The target is a thioredoxin-like fold domain-containing protein from a Clostridia bacterium; the sequence used here may be a single domain of it.

Target sequence: MTKKVLIEMFTLDSAGCAPCTYAKEAVENARDEIDGEIEIVEHKIKDKAAVKLMRERGVSKIPTICINGDIVYESIIPPEDELIAEIKKRLEA

Starting binder, a 115-residue nanobody: QVQLQESGGGLVQAGGSLRLSCAVSGITVSDAIMYWYRQAPGKQRELVAIIDPEGWEFYADSAKGRFTISRDNTKNTVYLQMDNLKPEDTAVYYCNANDDEGDYWGQGTQVTVSS

In silico complex, binder last:
């Protein structure tokens, strides 16, 4: 059975959230450094579906990075090494 | 035709208050996600606050505890109450609406906070 990690980002487009671009880059860079099945989904809060999901998950900051449904980083752009470690932990579990 | 028209900006002393209004026509504010943004000279536009159709409110960290978004559905109008204003709040403030059919912007209103 192949372990799979889902990374979800709650973002606003660059017109209202420059840190969101940095968060996306960090997630993409971490994926590129890891052997494993990693899916990245961006939930843009201009979409009603994304706002509904924010309410359901309790997301209170932008950008927010969730890994396998858990809120892991709120309004923080993690160092690449820390993000890689969090992803690898879940791939190995 | 969707139109958003901001008003209520102006010059205010630090520590003061302003209430911005966004009069909306062409869509119903309670059916849209409504936003306030601001843009200071030489800076990127930034999110200030959100109110969604369910009444859920979101605030940027810079606005929390000082600013309040609200709406009056009978007037089809969205508000931003700004209290304890600081010179750093000086910006053009924009109203924005997003629904299933489009993304709509107002012209902006200038807020200037003097020390």
């Amino acid at each position: 059975m192949t372990k799979k990690v889902l990374i979800e980002m709650f973002t606003l487009d660059s017109a209202g959230c420059a840190p969101c671009t940095y968060a996306k880059e960090a997630v993409e860079n971490a994926r590129d450094e890891i052997d494993g099945e990693i899916e990245i989904v961006e939930h843009k809060i201009k979409d009603k579906a994304a706002v509904k999901l924010m309410r359901e998950r309790g997301v209170s900051k932008i950008p927010t990075i969730c890994i396998n449904g858990d809120i892991v980083y709120e309004s923080i752009i993690p160092p690449e090494d820390e993000l890689i470690a969090e992803i690898k932990k879940r791939l190995e579990a | 035709q969707v139109q958003l028209q901001e008003s209520g900006g102006g010059l205010v002393q630090a520590g003061g208050s302003l209430r911005l209004s966004c009069a909306v026509s062409g869509i119903t504010v309670s059916d849209a996600i409504m936003y306030w943004y601001r843009q200071a000279p030489g800076k990127q536009r930034e999110l200030v606050a959100i109110i969604d159709p369910e009444g859920w409110e979101f605030y940027a960290d810079s606005a929390k505890g000082r600013f309040t978004i609200s709406r009056d559905n009978t007037k089809n109008t969205v508000y931003l109450q700004m209290d304890n204003l600081k010179p750093e709040d000086t910006a053009v403030y924009y109203c924005n609406a997003n629904d299933d059919e489009g993304d709509y912007w107002g012209q902006g209103t200038q807020v200037t906070v003097s020390s």

Numbering is sequential along each chain, with no antibody scheme. The target site combines helix residues Lys48, Val51, Met54 and Arg55 with loop residues that include Ile45 to Asp47 and Val59 to Ile62, placing nonpolar side chains among positive charges.

None of these binders has been made or tested, and all structures and outcomes are computed. Each variant carries replacements in the template, the best binder so far.

## Variant 1

Glutamate 54 to tyrosine in CDR2 comes with asparagine 98 to leucine in CDR3. The glutamate rests against target Arg55, and the asparagine grazes target Lys46. Upon these replacements, the complex is predicted to form more readily. Tyr54 keeps the Arg55 contact and Leu98 packs against Lys46, so both may suit the hydrocarbon stems of these basic residues. This variant becomes the template.

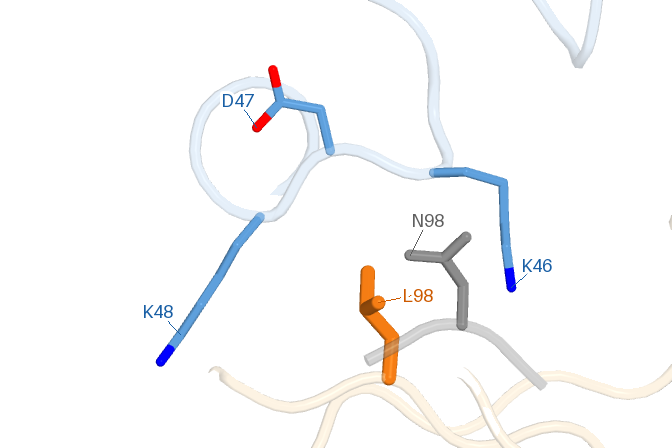
Asparagine 98 to leucine near target Lys46, Asp47 and Lys48, with the old side chain gray, the new one orange and target residues blue. Throughout, dashed lines are the polar contacts of just the one model drawn; a bond that most other predictions lack is treated as absent in the text.

## Variant 2

The replacements are tyrosine 35 to phenylalanine in CDR1 and aspartate 52 to alanine in CDR2. Tyr35 touches target Ile45 and Lys46 and hydrogen-bonds to the Ile45 backbone, while Asp52 forms a salt bridge with target Arg55. Carrying both, the binder is expected to attach far less firmly. No reliable pose emerges; the missing hydroxyl, the missing carboxylate or both could be responsible.

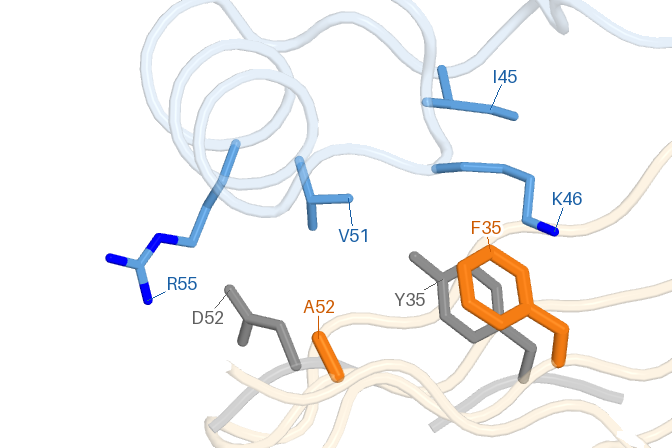
Tyrosine 35 to phenylalanine and aspartate 52 to alanine, with target Ile45, Lys46 and Arg55.

## Variant 3

Tyrosine 35 to glycine changes the partner of target Ile45, and aspartate 103 to leucine changes a CDR3 residue salt-bridged to target Lys46. This form has a much looser predicted grip and cannot be placed with confidence. Glycine probably leaves a gap, and leucine cannot pair with a charge.

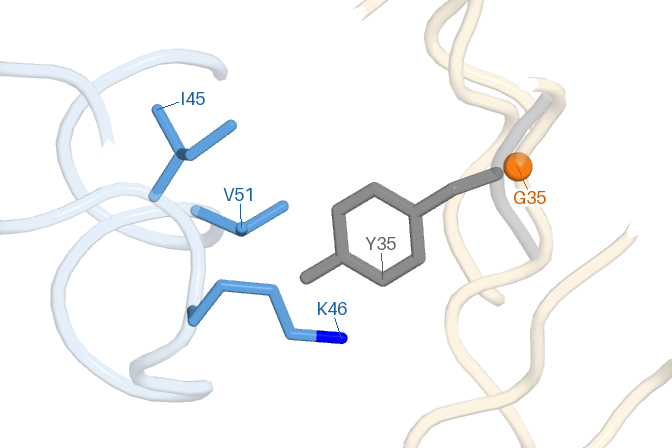
Tyrosine 35 to glycine, laid onto the template pose by target Ile45 and Lys46.

## Variant 4

Aspartate 52 to tyrosine and leucine 98 to aspartate alter the contacts with target Arg55 and Lys46, respectively. The prediction is a regression from the template. The binder sits differently: Tyr52 meets target Leu12 and Ile45, and Asp98 forms salt bridges with target Lys48 and Arg55. Moving the acid may draw the binder into this less favorable arrangement.

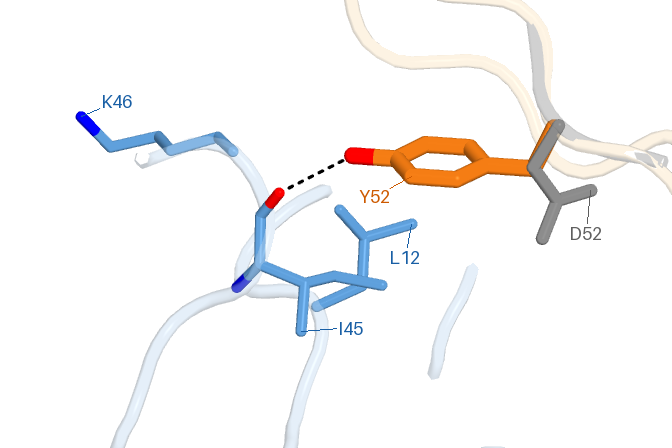
Aspartate 52 to tyrosine near target Leu12 and Ile45, with the old binder laid onto the new pose.

## Variant 5

Tyrosine 35 to methionine, at target Ile45, joins aspartate 100 to valine and aspartate 103 to asparagine, at the salt bridges to target Lys48 and Lys46. With these replacements, the modelled complex forms far less readily. Its geometry is uncertain, but losing both charge pairs and a backbone hydrogen bond is a plausible cause.

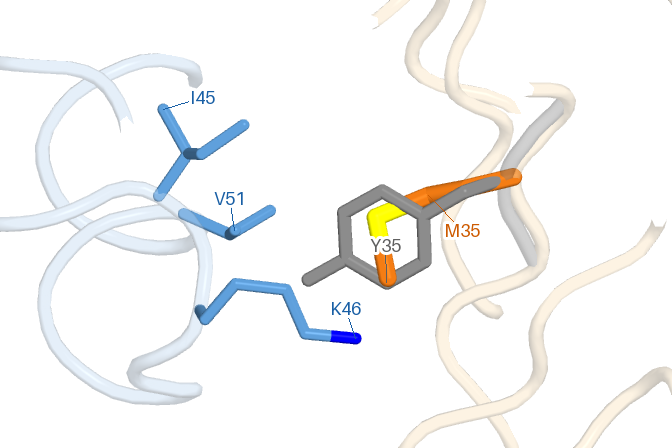
Tyrosine 35 to methionine, laid onto the template pose by target Ile45 and Lys46.

## Variant 6

This variant combines tyrosine 54 to phenylalanine, tyrosine 59 to alanine and leucine 98 to isoleucine. The old residues touch target Arg55, Ser60 (faintly) and Lys46, in that order. Carrying all three, the binder is predicted to attach less firmly. Phe54 and Ile98 keep their partners, Ala59 has no lasting contact, and binder Leu47 loses target Ile45. Looser packing may be the cause, though no single replacement can be blamed.

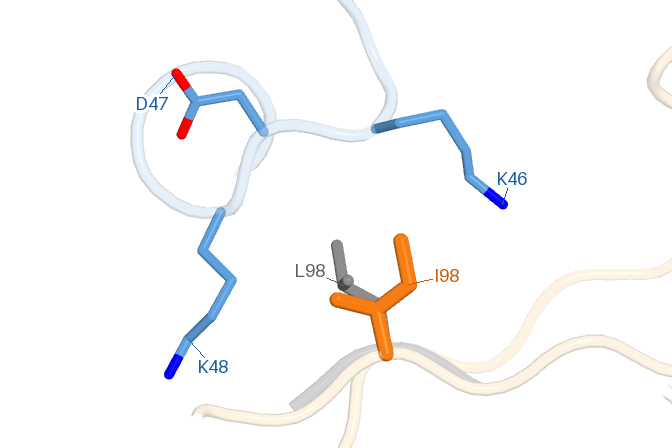
Leucine 98 to isoleucine near target Lys46, Asp47 and Lys48.

## Variant 7

Tyrosine 35 to arginine, beside target Ile45 and Lys46, accompanies phenylalanine 58 to glycine. The CDR2 phenylalanine lies across target Met54, Ser60, Lys61 and Ile62. This form is computed to grip far less tightly, with no dependable pose. Glycine gives up a broad packing surface, and arginine may be repelled by Lys46.

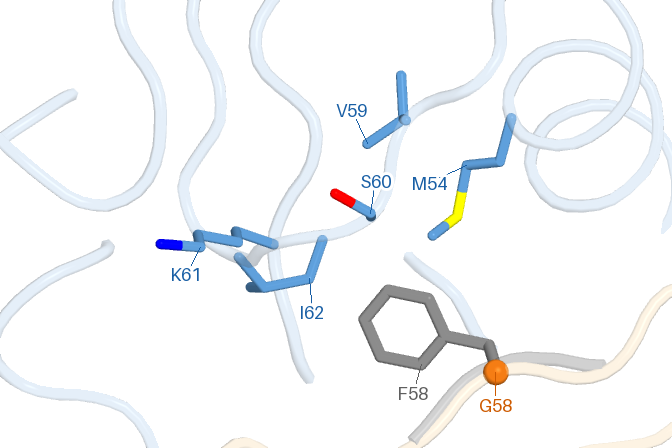
Phenylalanine 58 to glycine, laid onto the template pose by target Met54 and Val59 to Ile62.

## Variant 8

Aspartate 52 to serine changes the partner of target Arg55, and phenylalanine 58 to tyrosine adds a hydroxyl to the ring against target Met54 and Ile62. The computed result is a large step back from the template. The binder shifts, with Tyr58 on target Cys17 and Ile62 and Ser52 lacking a steady partner. New packing elsewhere apparently fails to repay the lost salt bridge and displaced contacts.

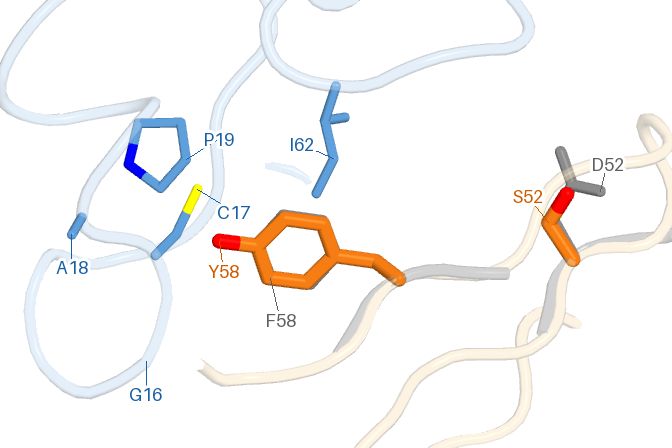
Phenylalanine 58 to tyrosine and aspartate 52 to serine, with target Cys17 and Ile62 and the old binder laid onto the new pose.

## Variant 9

Asparagine 96 to leucine and leucine 98 to phenylalanine both concern target Lys46, which Asn96 hydrogen-bonds and Leu98 leans on. Upon these CDR3 replacements, the complex is expected to form much less readily. Phe98 still touches Lys46, but Leu96 makes no stable contact and binder Asp100 loses its salt bridge to target Lys48. Nonpolar bulk seems a poor substitute for these polar links.

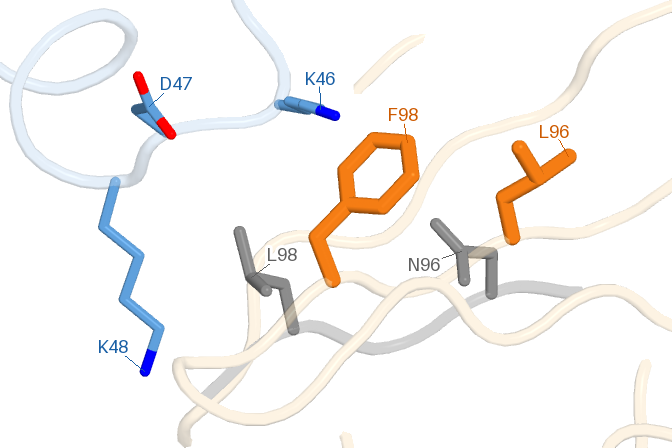
Asparagine 96 to leucine and leucine 98 to phenylalanine near target Lys46 and Lys48.

## Variant 10

Aspartate 100 to leucine and aspartate 103 to histidine replace the acids paired with target Lys48 and Lys46. So changed, the binder is predicted to attach far less firmly, and its placement is unresolved. Since nothing else differs, at least one of these acids appears important.

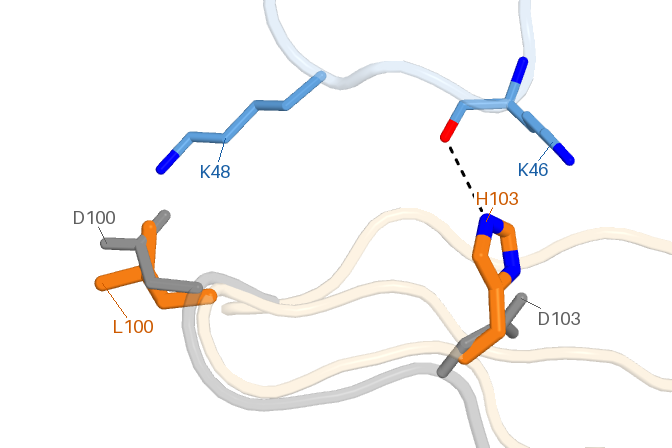
Aspartate 100 to leucine and aspartate 103 to histidine, with target Lys46 and Lys48.

## Variant 11

Isoleucine 50 to valine and tryptophan 56 to tyrosine both lie in CDR2. Ile50 touches target Ile45, and Trp56 covers target Val51, Met54 and Arg55. This form grips more tightly in the prediction. Those contacts persist, Tyr56 adds a hydrogen bond to the target Val59 backbone, and binder Asp52 now touches Val51. The new bond is a likely contributor, although the valine may also help. Both replacements enter the template.

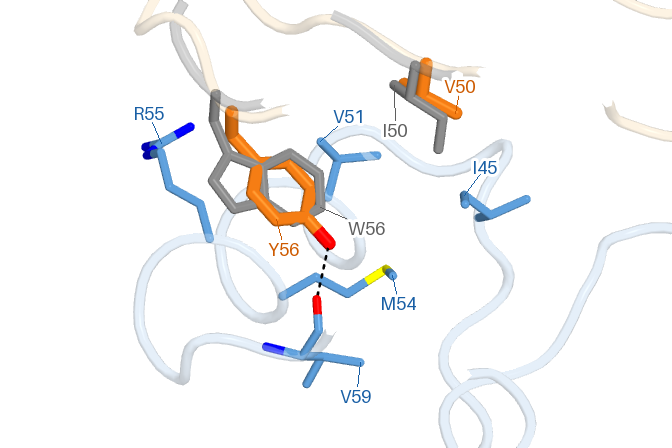
Tryptophan 56 to tyrosine and isoleucine 50 to valine, with target Ile45, Val51, Met54, Arg55 and Val59.

## Variant 12

Tyrosine 54 to glutamate, tyrosine 56 to tryptophan and leucine 98 to asparagine restore starting residues. In the template, Tyr54 meets target Arg55, Tyr56 bonds to target Val59, and Leu98 now rests on target Lys48. The modelled outcome is a regression. Asn98 gains a hydrogen bond to the target Lys46 backbone, but the Val59 bond disappears, as does the packing of binder Tyr35 against target Ile45. These losses probably outweigh the gain.

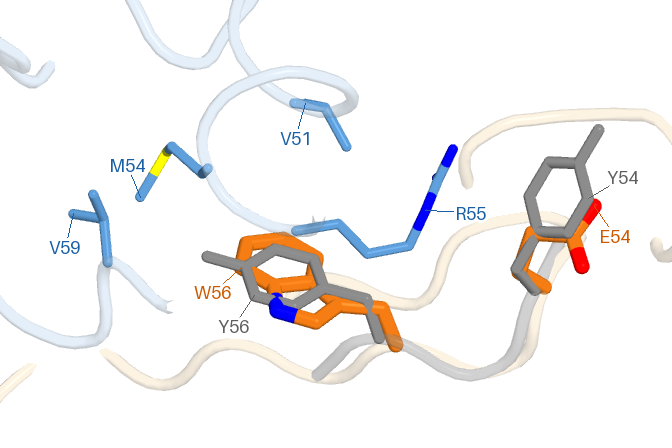
Tyrosine 56 to tryptophan and tyrosine 54 to glutamate near target Arg55 and Val59.

## Variant 13

Isoleucine 33 to valine in CDR1 comes with glycine 55 to aspartate and glutamate 57 to arginine in CDR2. Only Ile33 has steady target contacts, with Lys48 and Val51. Upon these replacements, the complex is predicted to form more readily. Val33 keeps both contacts, Asp55 and Arg57 have no regular partner, and binder Leu98 picks up target Asp47. The contacts do not clearly explain the gain. All three replacements are carried forward.

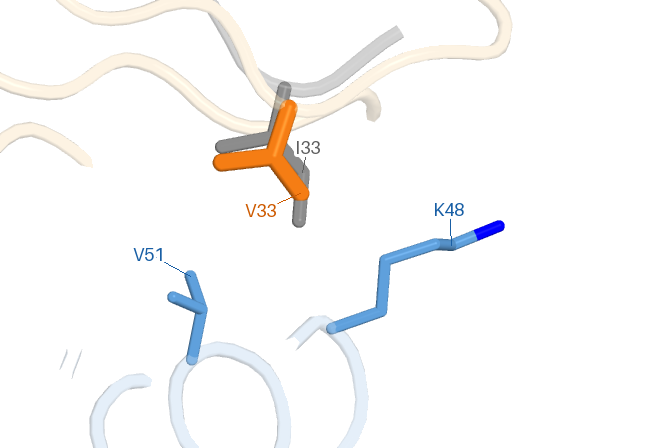
Isoleucine 33 to valine beside target Lys48 and Val51.

## Variant 14

Tyrosine 56 to arginine changes the ring on the target helix and Val59, and asparagine 96 to phenylalanine changes a hydrogen-bond partner of target Lys46. Carrying the pair, the binder is expected to attach much less firmly. No trustworthy pose results. Arginine may be repelled by target Arg55, and phenylalanine lacks asparagine's polar group.

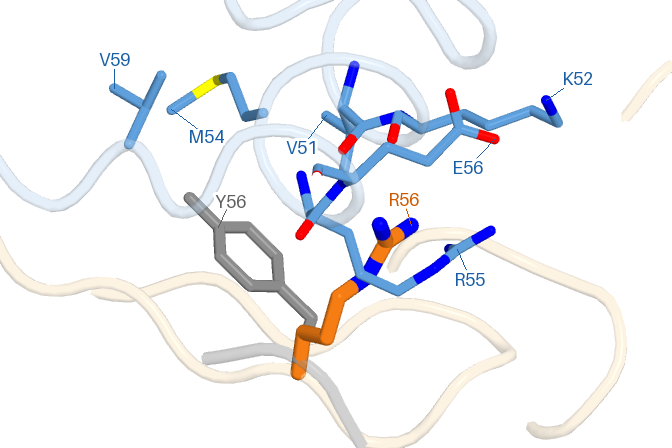
Tyrosine 56 to arginine, laid onto the template pose by target Val51, Met54, Arg55 and Val59.

## Variant 15

The replacements are tyrosine 54 to phenylalanine, tyrosine 56 to asparagine and aspartate 100 to serine. Both tyrosines touch target Arg55, and the aspartate pairs with target Lys48. This form has a far weaker computed grip and no settled position. Losing the ring at 56 and the charge at 100 seems the likeliest explanation.

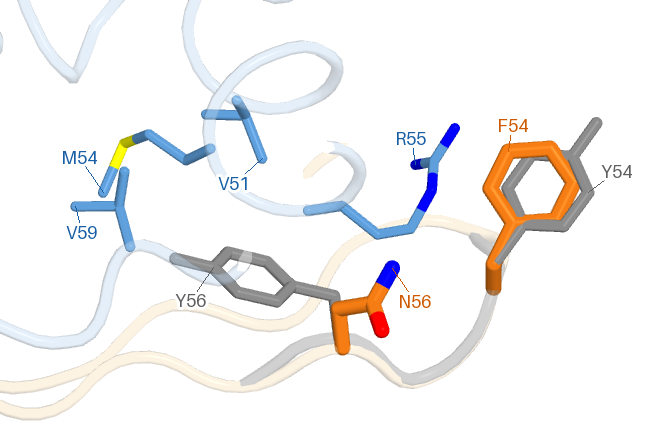
Tyrosine 56 to asparagine and tyrosine 54 to phenylalanine, laid onto the template pose by target Met54 and Arg55.

## Variant 16

Aspartate 31 to glycine changes a CDR1 residue that only brushes target Lys48, while tyrosine 56 to phenylalanine changes the residue bonded to target Val59. The prediction puts this variant behind the template. Gly31 remains marginal, and Phe56 keeps the helix contacts without the hydrogen bond. This suggests that the hydroxyl matters, though glycine could also loosen its loop.

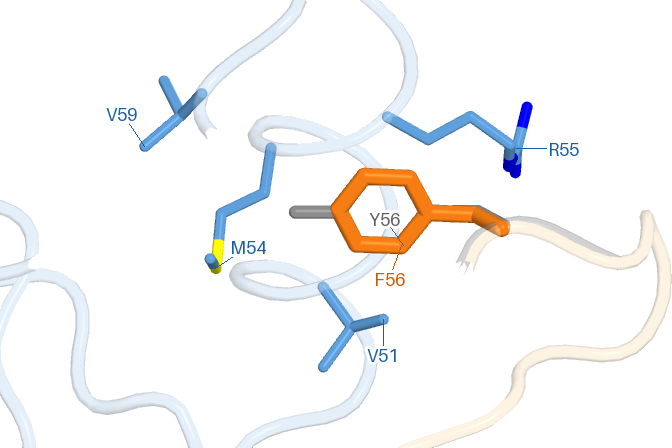
Tyrosine 56 to phenylalanine near target Val51, Met54, Arg55 and Val59.

## Variant 17

Aspartate 100 to glutamate and aspartate 103 to glutamate lengthen the acids paired with target Lys48 and Lys46. With both in place, the modelled complex forms far less readily. Glu100 hardly reaches Lys48, and Glu103 has no consistent contact. Charge is unchanged, so the salt bridges appear to depend on side-chain length.

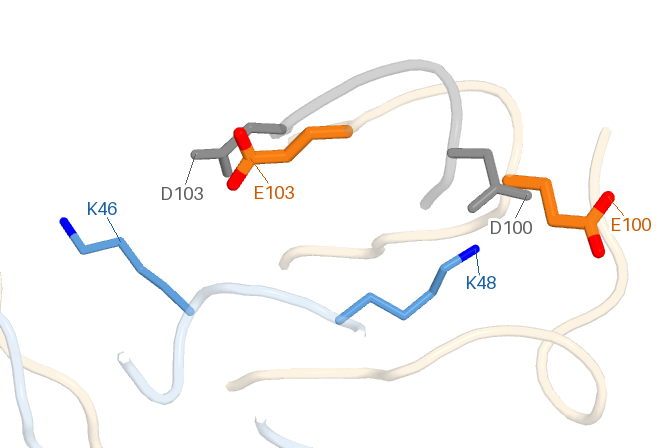
Aspartates 100 and 103 to glutamate, with target Lys46 and Lys48.

## Variant 18

Tyrosine 35 to arginine and tyrosine 54 to asparagine replace one ring against target Ile45 and Lys46 and another against target Arg55. With these, the binder is predicted to hold far less firmly, and no convincing pose is found. Lost aromatic packing and a positive charge near Lys46 may both contribute.

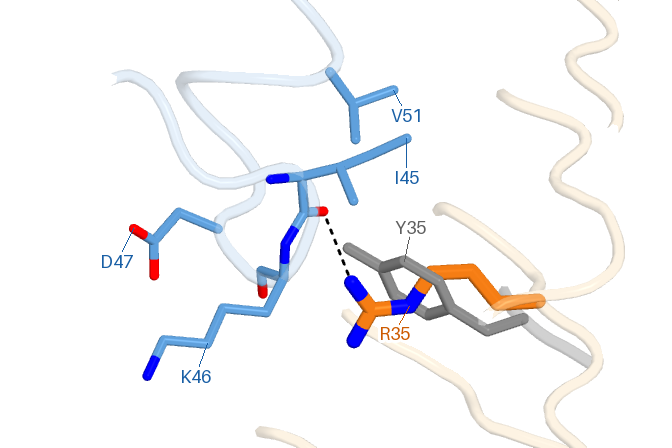
Tyrosine 35 to arginine, with target Ile45, Lys46, Asp47 and Val51.

## Variant 19

Tyrosine 35 to threonine, asparagine 96 to tyrosine and aspartate 100 to threonine alter the polar links to target Ile45, Lys46 and Lys48, respectively. This form is expected to grip much less tightly, and its pose is uncertain. Threonine is probably too short at 35 and lacks the charge at 100, while tyrosine may crowd position 96.

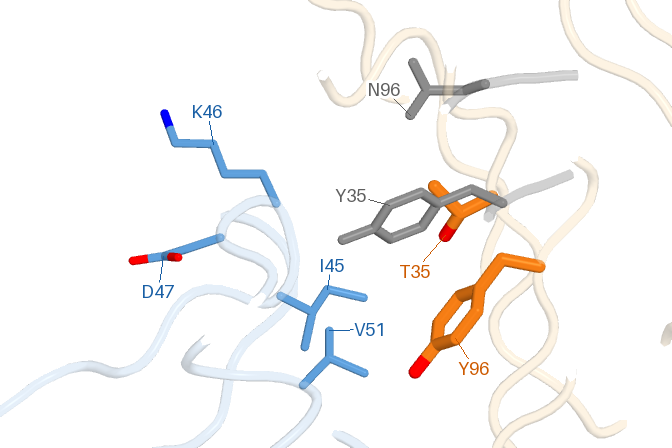
Tyrosine 35 to threonine and asparagine 96 to tyrosine, laid onto the template pose by target Ile45 and Lys46.

## The resulting binder

Variant 13 is the best overall, adding its replacements to those of variants 1 and 11. It is predicted to bind far better than the starting nanobody, with moderate confidence in the modelled interface.

Final sequence: QVQLQESGGGLVQAGGSLRLSCAVSGITVSDAVMYWYRQAPGKQRELVAVIDPYDYRFYADSAKGRFTISRDNTKNTVYLQMDNLKPEDTAVYYCNALDDEGDYWGQGTQVTVSS

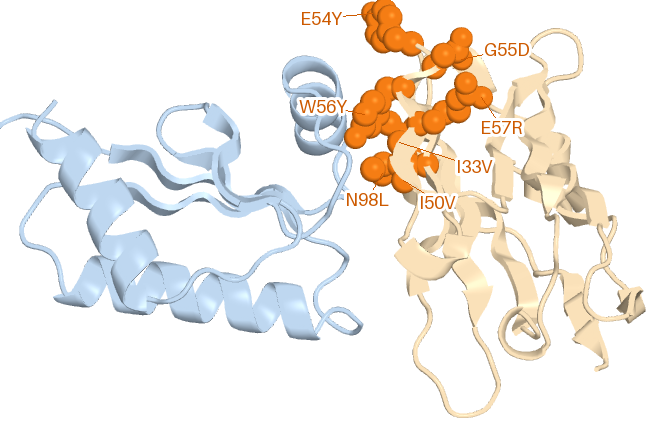
The final complex, with the target pale blue, the binder pale orange and side chains that differ from the start as orange spheres.

## What this target wants

The predictions favor short acids facing the target's positive charges: binder Asp52 at target Arg55, Asp100 at target Lys48, and Asp103, supported by Asn96, at target Lys46. They also favor binder Tyr35 and Tyr56, which combine packing with hydrogen bonds to the target backbone, and Phe58 across target Met54 and Ser60 to Ile62. Around this core, the preferred binder has Tyr54, Leu98 and valines at 33 and 50, although no variant isolates any one residue's share.

The predictions argue against removing or lengthening those acids, putting bulky residues at binder position 96, or placing arginine at 35 or 56 beside the target's basic residues. Every variant that replaces Tyr35, always alongside other changes, has far weaker predicted binding.